Client: My target is SigW, an ECF RNA polymerase sigma factor from Flavobacteriales. The site is mostly helical, with hydrophobic patches among charged residues.

Target sequence: MQVYQQYKNMLYNTSFRIVKNQHDAQDVVHDAFMKAFQNISKLEKDLNLGAWLKRIVINCSLDFLRKKKKLGWLQDVTEFLEEEEDTNAYEDISFQIEEVKKALNGLKEKYRIIIVLYLIEDYSHKEIAQQLGVNESTVRNQYRRGKRLLQQQFQNKITS

Starting minibinder: SLMFVRMLINAIAEILAWPLLIAVLNMPGDEDESEEEEFEEVEEMKRRRREEMREIEEELLRAQ

Folding the sequences together gives this model.
């Protein structure tokens, strides 16, 4: 039984959608497991370990991006590496899901993070604003713009 | 067994996230809709996904 590997795969996918780099996502997941282990005694009686771990991984991913932005001059190299997709990590998914994943990966980081948090991870605009240290109106505007860019990419793919 | 059910629930939640995103991307570009109406429509989709997940979780835990 590979239940432990299923958690690891879920957390990796969660982080990869945010950091868009295989090595970075693996590092973030490793760090998140270390933090989770140190704080497991704080896990409440609801026993929703997966949701708790996801929140830790998301926080670690955002912290990683904040540190990366402080080093900014290395970003061109990491963007080149980020174009490598992990296409063999996913199971049998419909063509539309694969096209959405490709479009999301091509989106600018600031839009990708907001769309992932709001639509995939079910965060509110308020929670996203708190996590990113911006006001809620900035989140709402960036969501709207990112969604329209994503729609344009997605609809072009399915019509061509 | 309980841990296995929790892992299955999390895997299903991961799978269900993509249909919501696809539905949002296929929303018609109706020029008459306001930003507020579009926002409320997405919030309703998210609410339905949350309720669907609660129903699945309850069924899986009950069948245990």

Consultant: The binder meets that site with two helices. All structures and binding outcomes here are computed, not measured. Each mutant is built on and compared with the template, meaning the best design so far.

Client: Is E38→D, in the binder's second helix, better, worse or the same for binding?

Consultant: Predicted to be worse. Both acids form a salt bridge with target K147, so that contact doesn't explain it. Aspartate's shorter reach may matter, and binder W18 also loses touch with target R17.

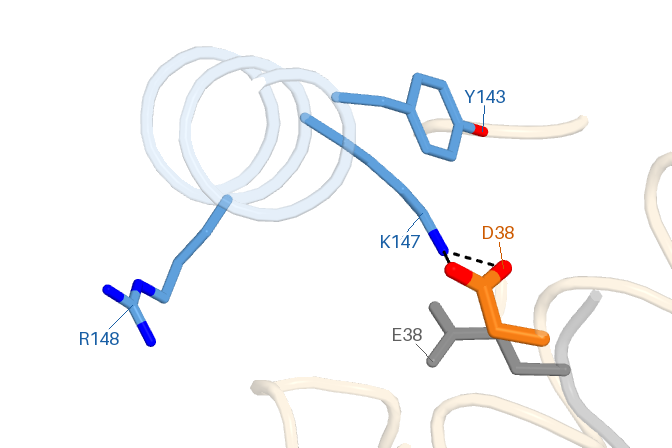
E38→D beside target Y143, K147 and R148, with the old side chain gray, the new one orange and target residues blue. The close-ups each come from a single predicted structure, whose polar contacts are dashed; the description keeps to bonds found in a majority of the models.

Client: What does V42→L do to binding?

Consultant: Predicted binding weakens. Valine, on the second helix, rests against target Y118. Leucine also reaches target Y143, but binder L20 and L21 lose target L119, suggesting that the extra bulk disturbs neighboring packing.

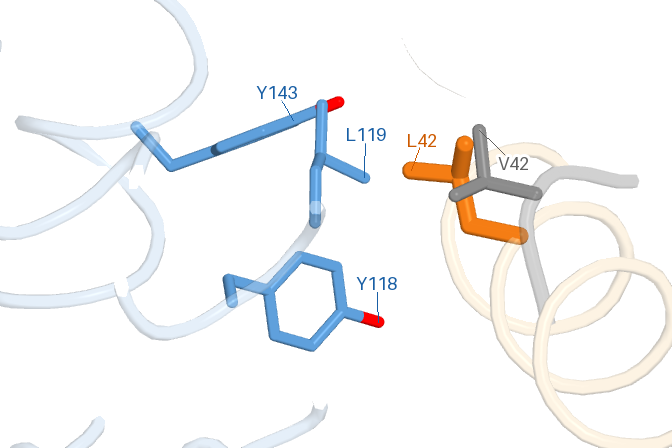
V42→L with target Y118, L119 and Y143.

Client: Does the mutant with L2→R and F39→W bind more or less avidly?

Consultant: Less avidly, by prediction. Position 2 has no stable target contact either way. Binder F39 lies against target H125, whereas tryptophan only grazes target Y118, H125 and R140. The larger ring may fit poorly, though neither replacement is isolated.

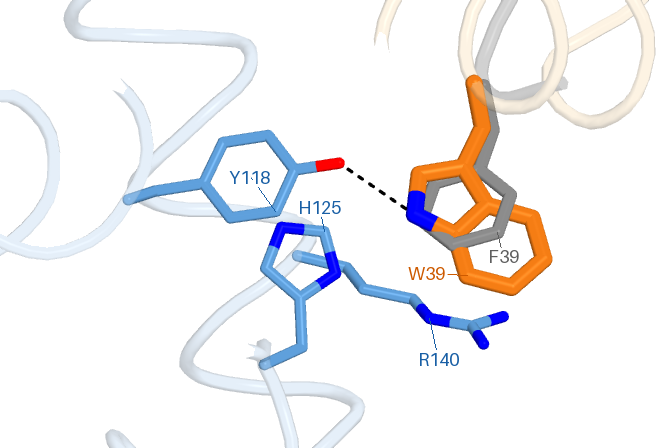
F39→W with target Y118, H125 and R140.

Client: How does E43→M compare with the template?

Consultant: Far worse, as modelled. The second-helix glutamate hydrogen-bonds to target Y118, a role methionine is poorly equipped for. The mutant cannot be placed reliably on the target, so blaming that bond is an inference.

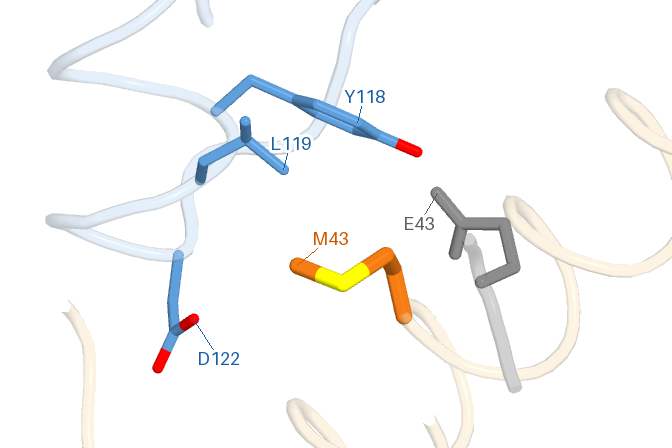
E43→M with target Y118, L119 and D122.

Client: What follows from A11→E with E57→R?

Consultant: Predicted binding strengthens, and this becomes the template. Neither original residue holds a target contact, nor does the new E11, while R57 just brushes target N48. The contacts leave the gain unexplained.

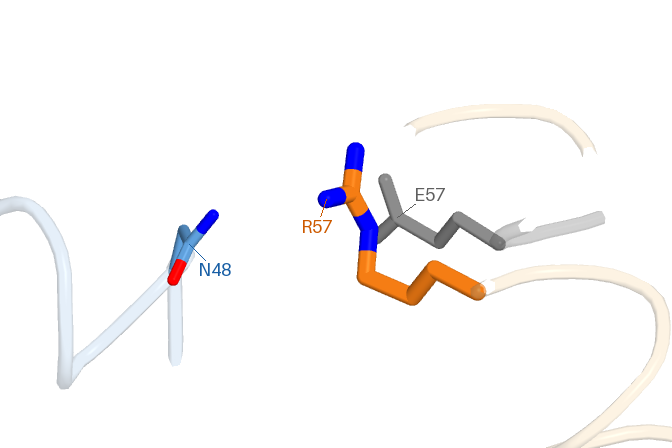
E57→R with target N48.

Client: Do M7→F and F39→L make binding more or less avid?

Consultant: About equally avid in the prediction, so the template stays. Phenylalanine at 7 keeps methionine's contact with target Q6. Leucine at 39 keeps target H125 and adds Y143, hinting that a ring is optional there.

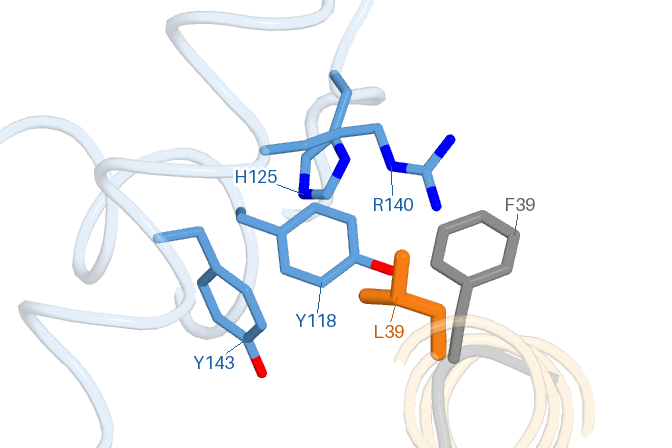
F39→L with target Y118, H125, R140 and Y143.

Client: Is the combination M3→L, N10→D, I22→V and F39→Y better or worse?

Consultant: Predicted to be better, and all four carry forward. Binder D10 keeps asparagine's packing against target Y7 and M10, adding hydrogen bonds to Y7 and the G50 backbone, which suits a good acceptor like carboxylate. Binder L3 gives up a backbone hydrogen bond to target Q6 but reaches Q2. Binder V22 adds target I93, and binder Y39 stays against target H125. No single replacement can take the credit.

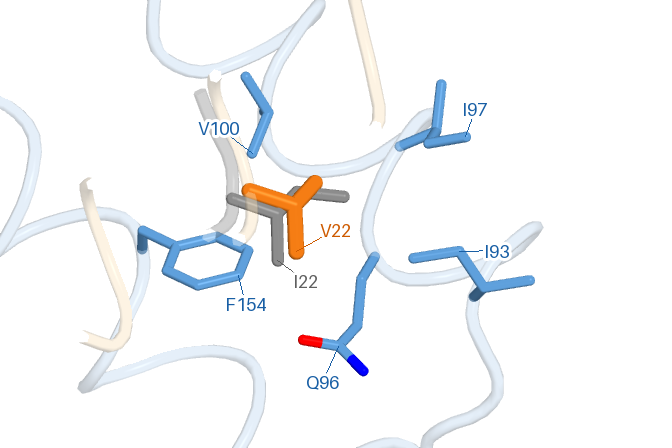
I22→V with target I93, Q96, I97 and V100.

Client: What is the effect of R6→L with M7→R?

Consultant: Computed binding strengthens, and both join the template. Position 6 leaves target E44, L47 and L49 and makes a backbone hydrogen bond to target Y7. Arginine at 7 keeps methionine's packing against target Q6 and Y7 and adds hydrogen bonds to both. Together they may seat the start of the first helix better.

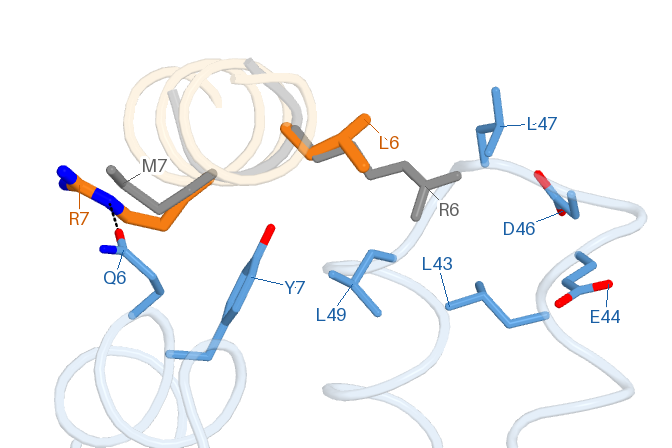
R6→L and M7→R with target Q6, Y7, E44, L47 and L49.

Client: Is binding more or less avid with V22→I and R57→E?

Consultant: Less avid, as predicted. Both restore starting residues. Isoleucine loses target I93, and glutamate loses the hydrogen bond that R57 makes in this template to the backbone of target L47. Either loss could matter.

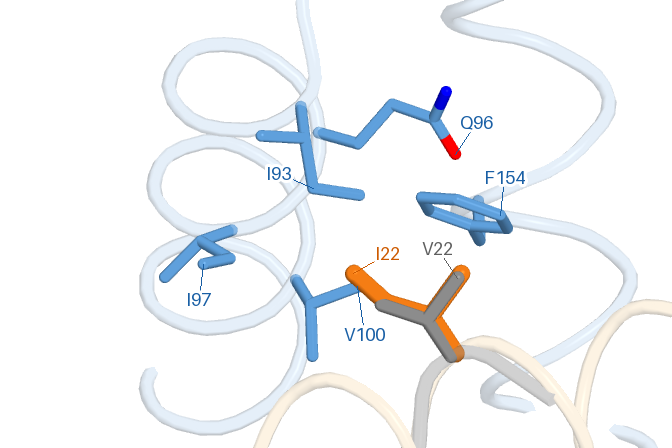
V22→I with target I93, Q96, I97 and V100.

Client: Where does D10→L with K46→L stand against the template?

Consultant: Far worse in the prediction. Leucine at 10 still packs but cannot form aspartate's hydrogen bonds to target Y7 and G50. Leucine at 46 forfeits the salt bridge to target D122 and hydrogen bonds to the target backbone at Y118 and Y123. Each helix loses polar anchoring, which hydrophobic contact apparently cannot replace.

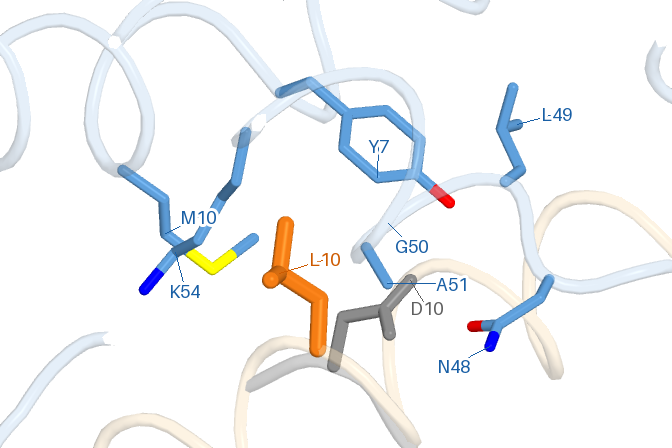
D10→L with target Y7, M10, G50 and K54.

Client: What consequence does P19→E have?

Consultant: Modelled binding becomes stronger, giving a new template. Proline sits against target I97, which glutamate hardly reaches, while binder L21 gains target I120. Proline lacks the backbone hydrogen that helices use, so removing it plausibly relaxes the first helix.

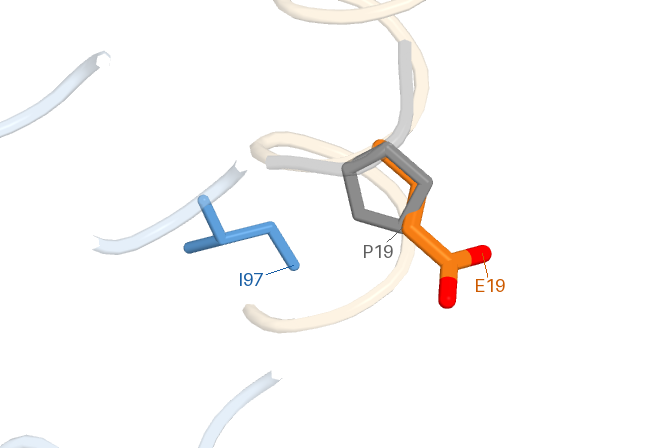
P19→E with target I97.

Client: Does the L21→E mutant bind more or less avidly?

Consultant: Less avidly, as computed. Glutamate meets the same target residues as leucine: V100, L119 and I120. All are hydrophobic, so the likely cost is burying a charge without a partner.

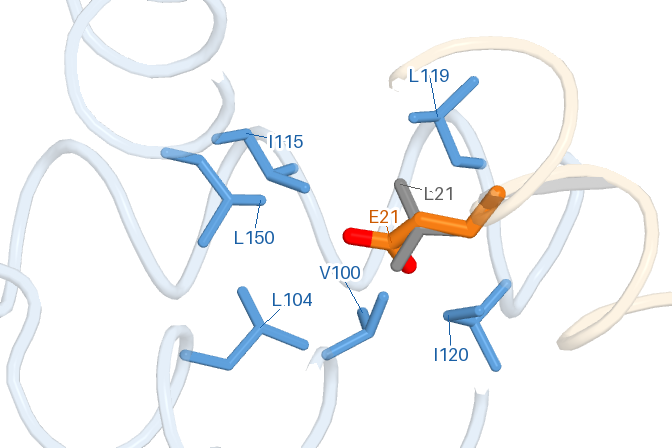
L21→E with target V100, L119 and I120.

Client: Is L6→Y with W18→Y better, worse or the same?

Consultant: Worse, by prediction. Position 6 trades its backbone bond to target Y7 for packing against target Q6. Binder W18 spans target R17, I97, V100, K101, L104 and I120, and tyrosine misses R17 and L104. The smaller ring may underfill this pocket.

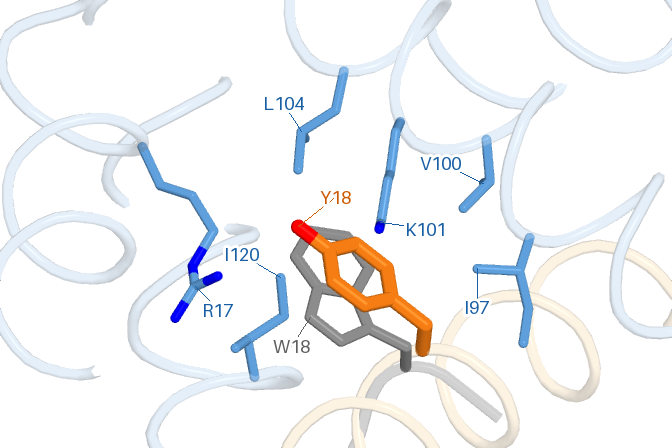
W18→Y with target R17, I97, V100, K101, L104 and I120.

Client: What happens with L6→E, E11→P, E38→I and R49→Q?

Consultant: Predicted binding weakens. Binder E6 hydrogen-bonds to target Y7 and L49, but positions 38 and 49 lose their salt bridges to target K147 and D122, respectively. Proline at 11 drops a faint contact with target M10 and may strain the helix. These effects cannot be separated.

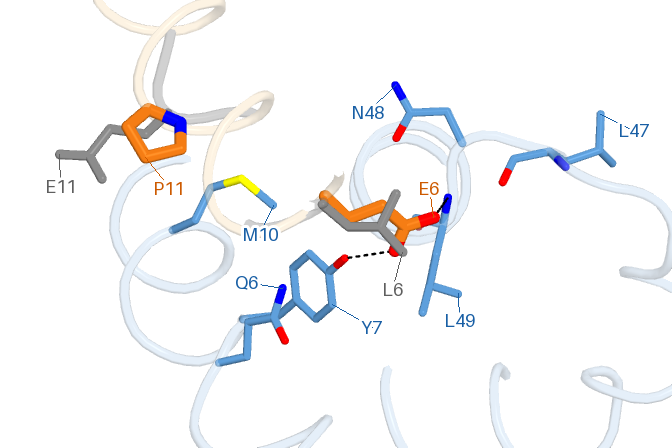
L6→E and E11→P with target Y7, M10 and L49.

Client: And L6→M with W18→Y, more avid or less?

Consultant: Less avid in the model. Methionine exchanges the backbone bond to target Y7 for contact with target L49. Tyrosine now hydrogen-bonds to target R17 but again misses L104. Both tyrosine mutants point toward keeping tryptophan, although both also alter position 6.

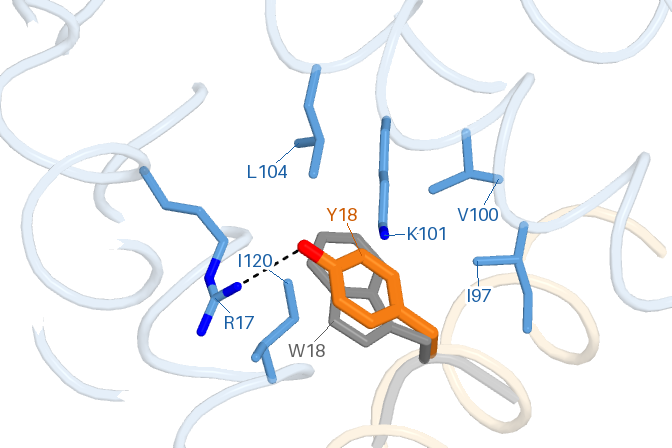
W18→Y with target R17, V100, L104 and I120.

Client: How do V22→T and R57→I affect binding?

Consultant: It is expected to weaken. Valine contacts target Q96, I97 and V100, while threonine, similar in shape but polar, retains only V100. Isoleucine at 57 loses arginine's light touch on the target loop from D46 to N48. Either could be responsible.

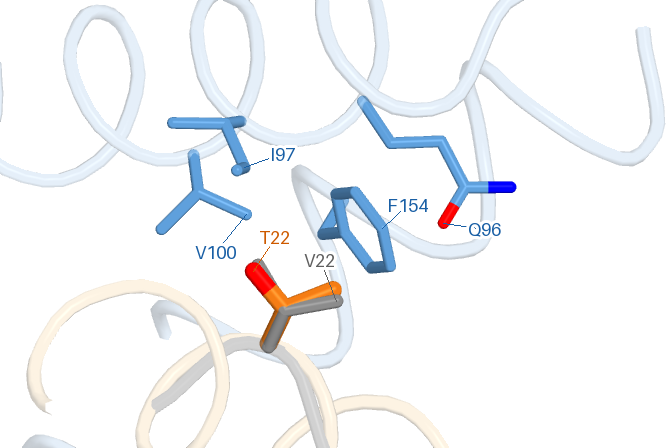
V22→T with target Q96, I97, V100 and F154.

Client: Does R7→A with E19→R bind more or less avidly?

Consultant: About equally, by prediction, so neither is kept. Alanine still meets target Q6 and Y7, and position 19 swaps a glancing contact with target I97 for packing against I93. Tolerating this charge reversal fits the idea that the earlier gain at 19 comes from removing proline.

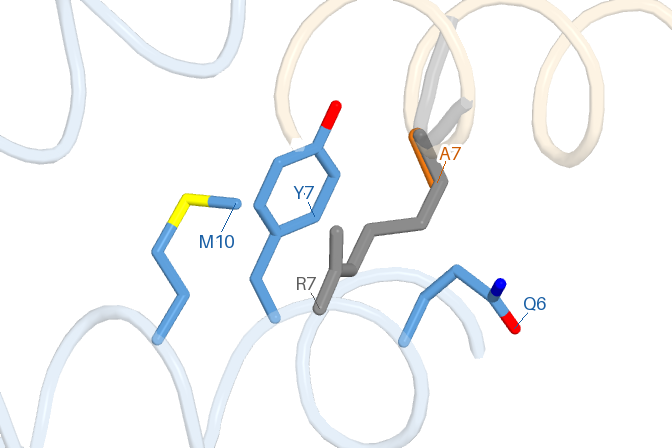
R7→A with target Q6, Y7 and M10.

Client: Is L25→A better, worse or the same?

Consultant: Predicted to be about the same, so leucine stays. It contacts target V100, L150, Q151 and F154. Alanine keeps only F154, and its backbone bond moves from target Q151 to Q155. Neighbors may compensate, as binder L21 reaches target L150 and binder N26 reaches target F154.

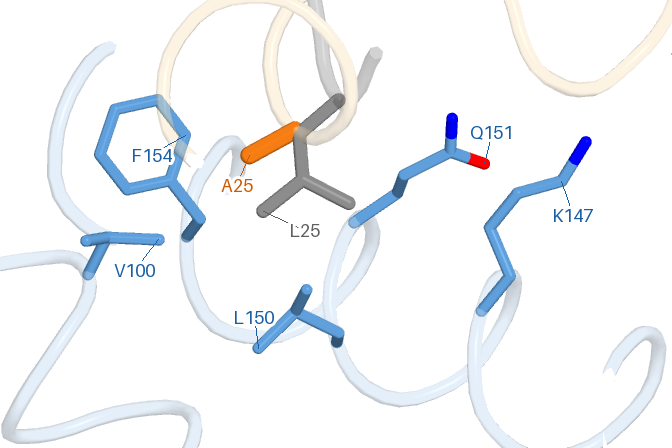
L25→A with target V100, L150, Q151 and F154.

Client: Which design comes out best overall?

Consultant: The one carrying M3→L, R6→L, M7→R, N10→D, A11→E, P19→E, I22→V, F39→Y and E57→R. It is predicted to bind far better than the start, with a confidently modelled interface.

Final sequence: SLLFVLRLIDEIAEILAWELLVAVLNMPGDEDESEEEEYEEVEEMKRRRREEMREIREELLRAQ

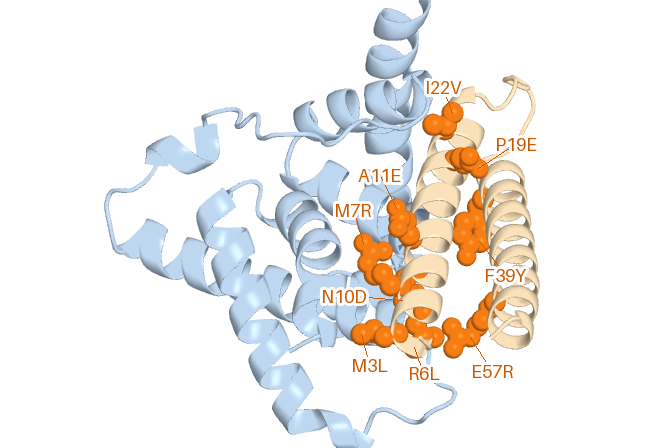
The final complex, with the target pale blue, the binder pale orange and side chains that differ from the start as orange spheres.

Client: So what does this target want from a binder?

Consultant: On the first helix, the predictions favor a hydrophobic center: a large aromatic at 18, leucine at 21 and valine at 22, covering the target patch around I97, V100, L119 and I120. Beside it, binder D10 accepts hydrogen bonds from target Y7 and G50. Binder E14 pairs with target R17 and K54, though no mutant tests it.

On the second helix, they favor matched polar groups: E38 for target K147, E43 for target Y118, and basic K46, R49 and R50 around target D122. Compact valine suits position 42, and a medium-sized ring or leucine at 39 can cover target H125. Binder positions 7 and 25 appear tolerant, as does 19 once proline is gone.

The predictions argue against a charge at 21, a shorter acid at 38, extra bulk at 42, methionine at 43 and proline within the first helix. From combined replacements, and so less certainly, they also disfavor a smaller ring at 18, tryptophan at 39, losing arginine at 57 and stripping the polar anchors at 10 and 46.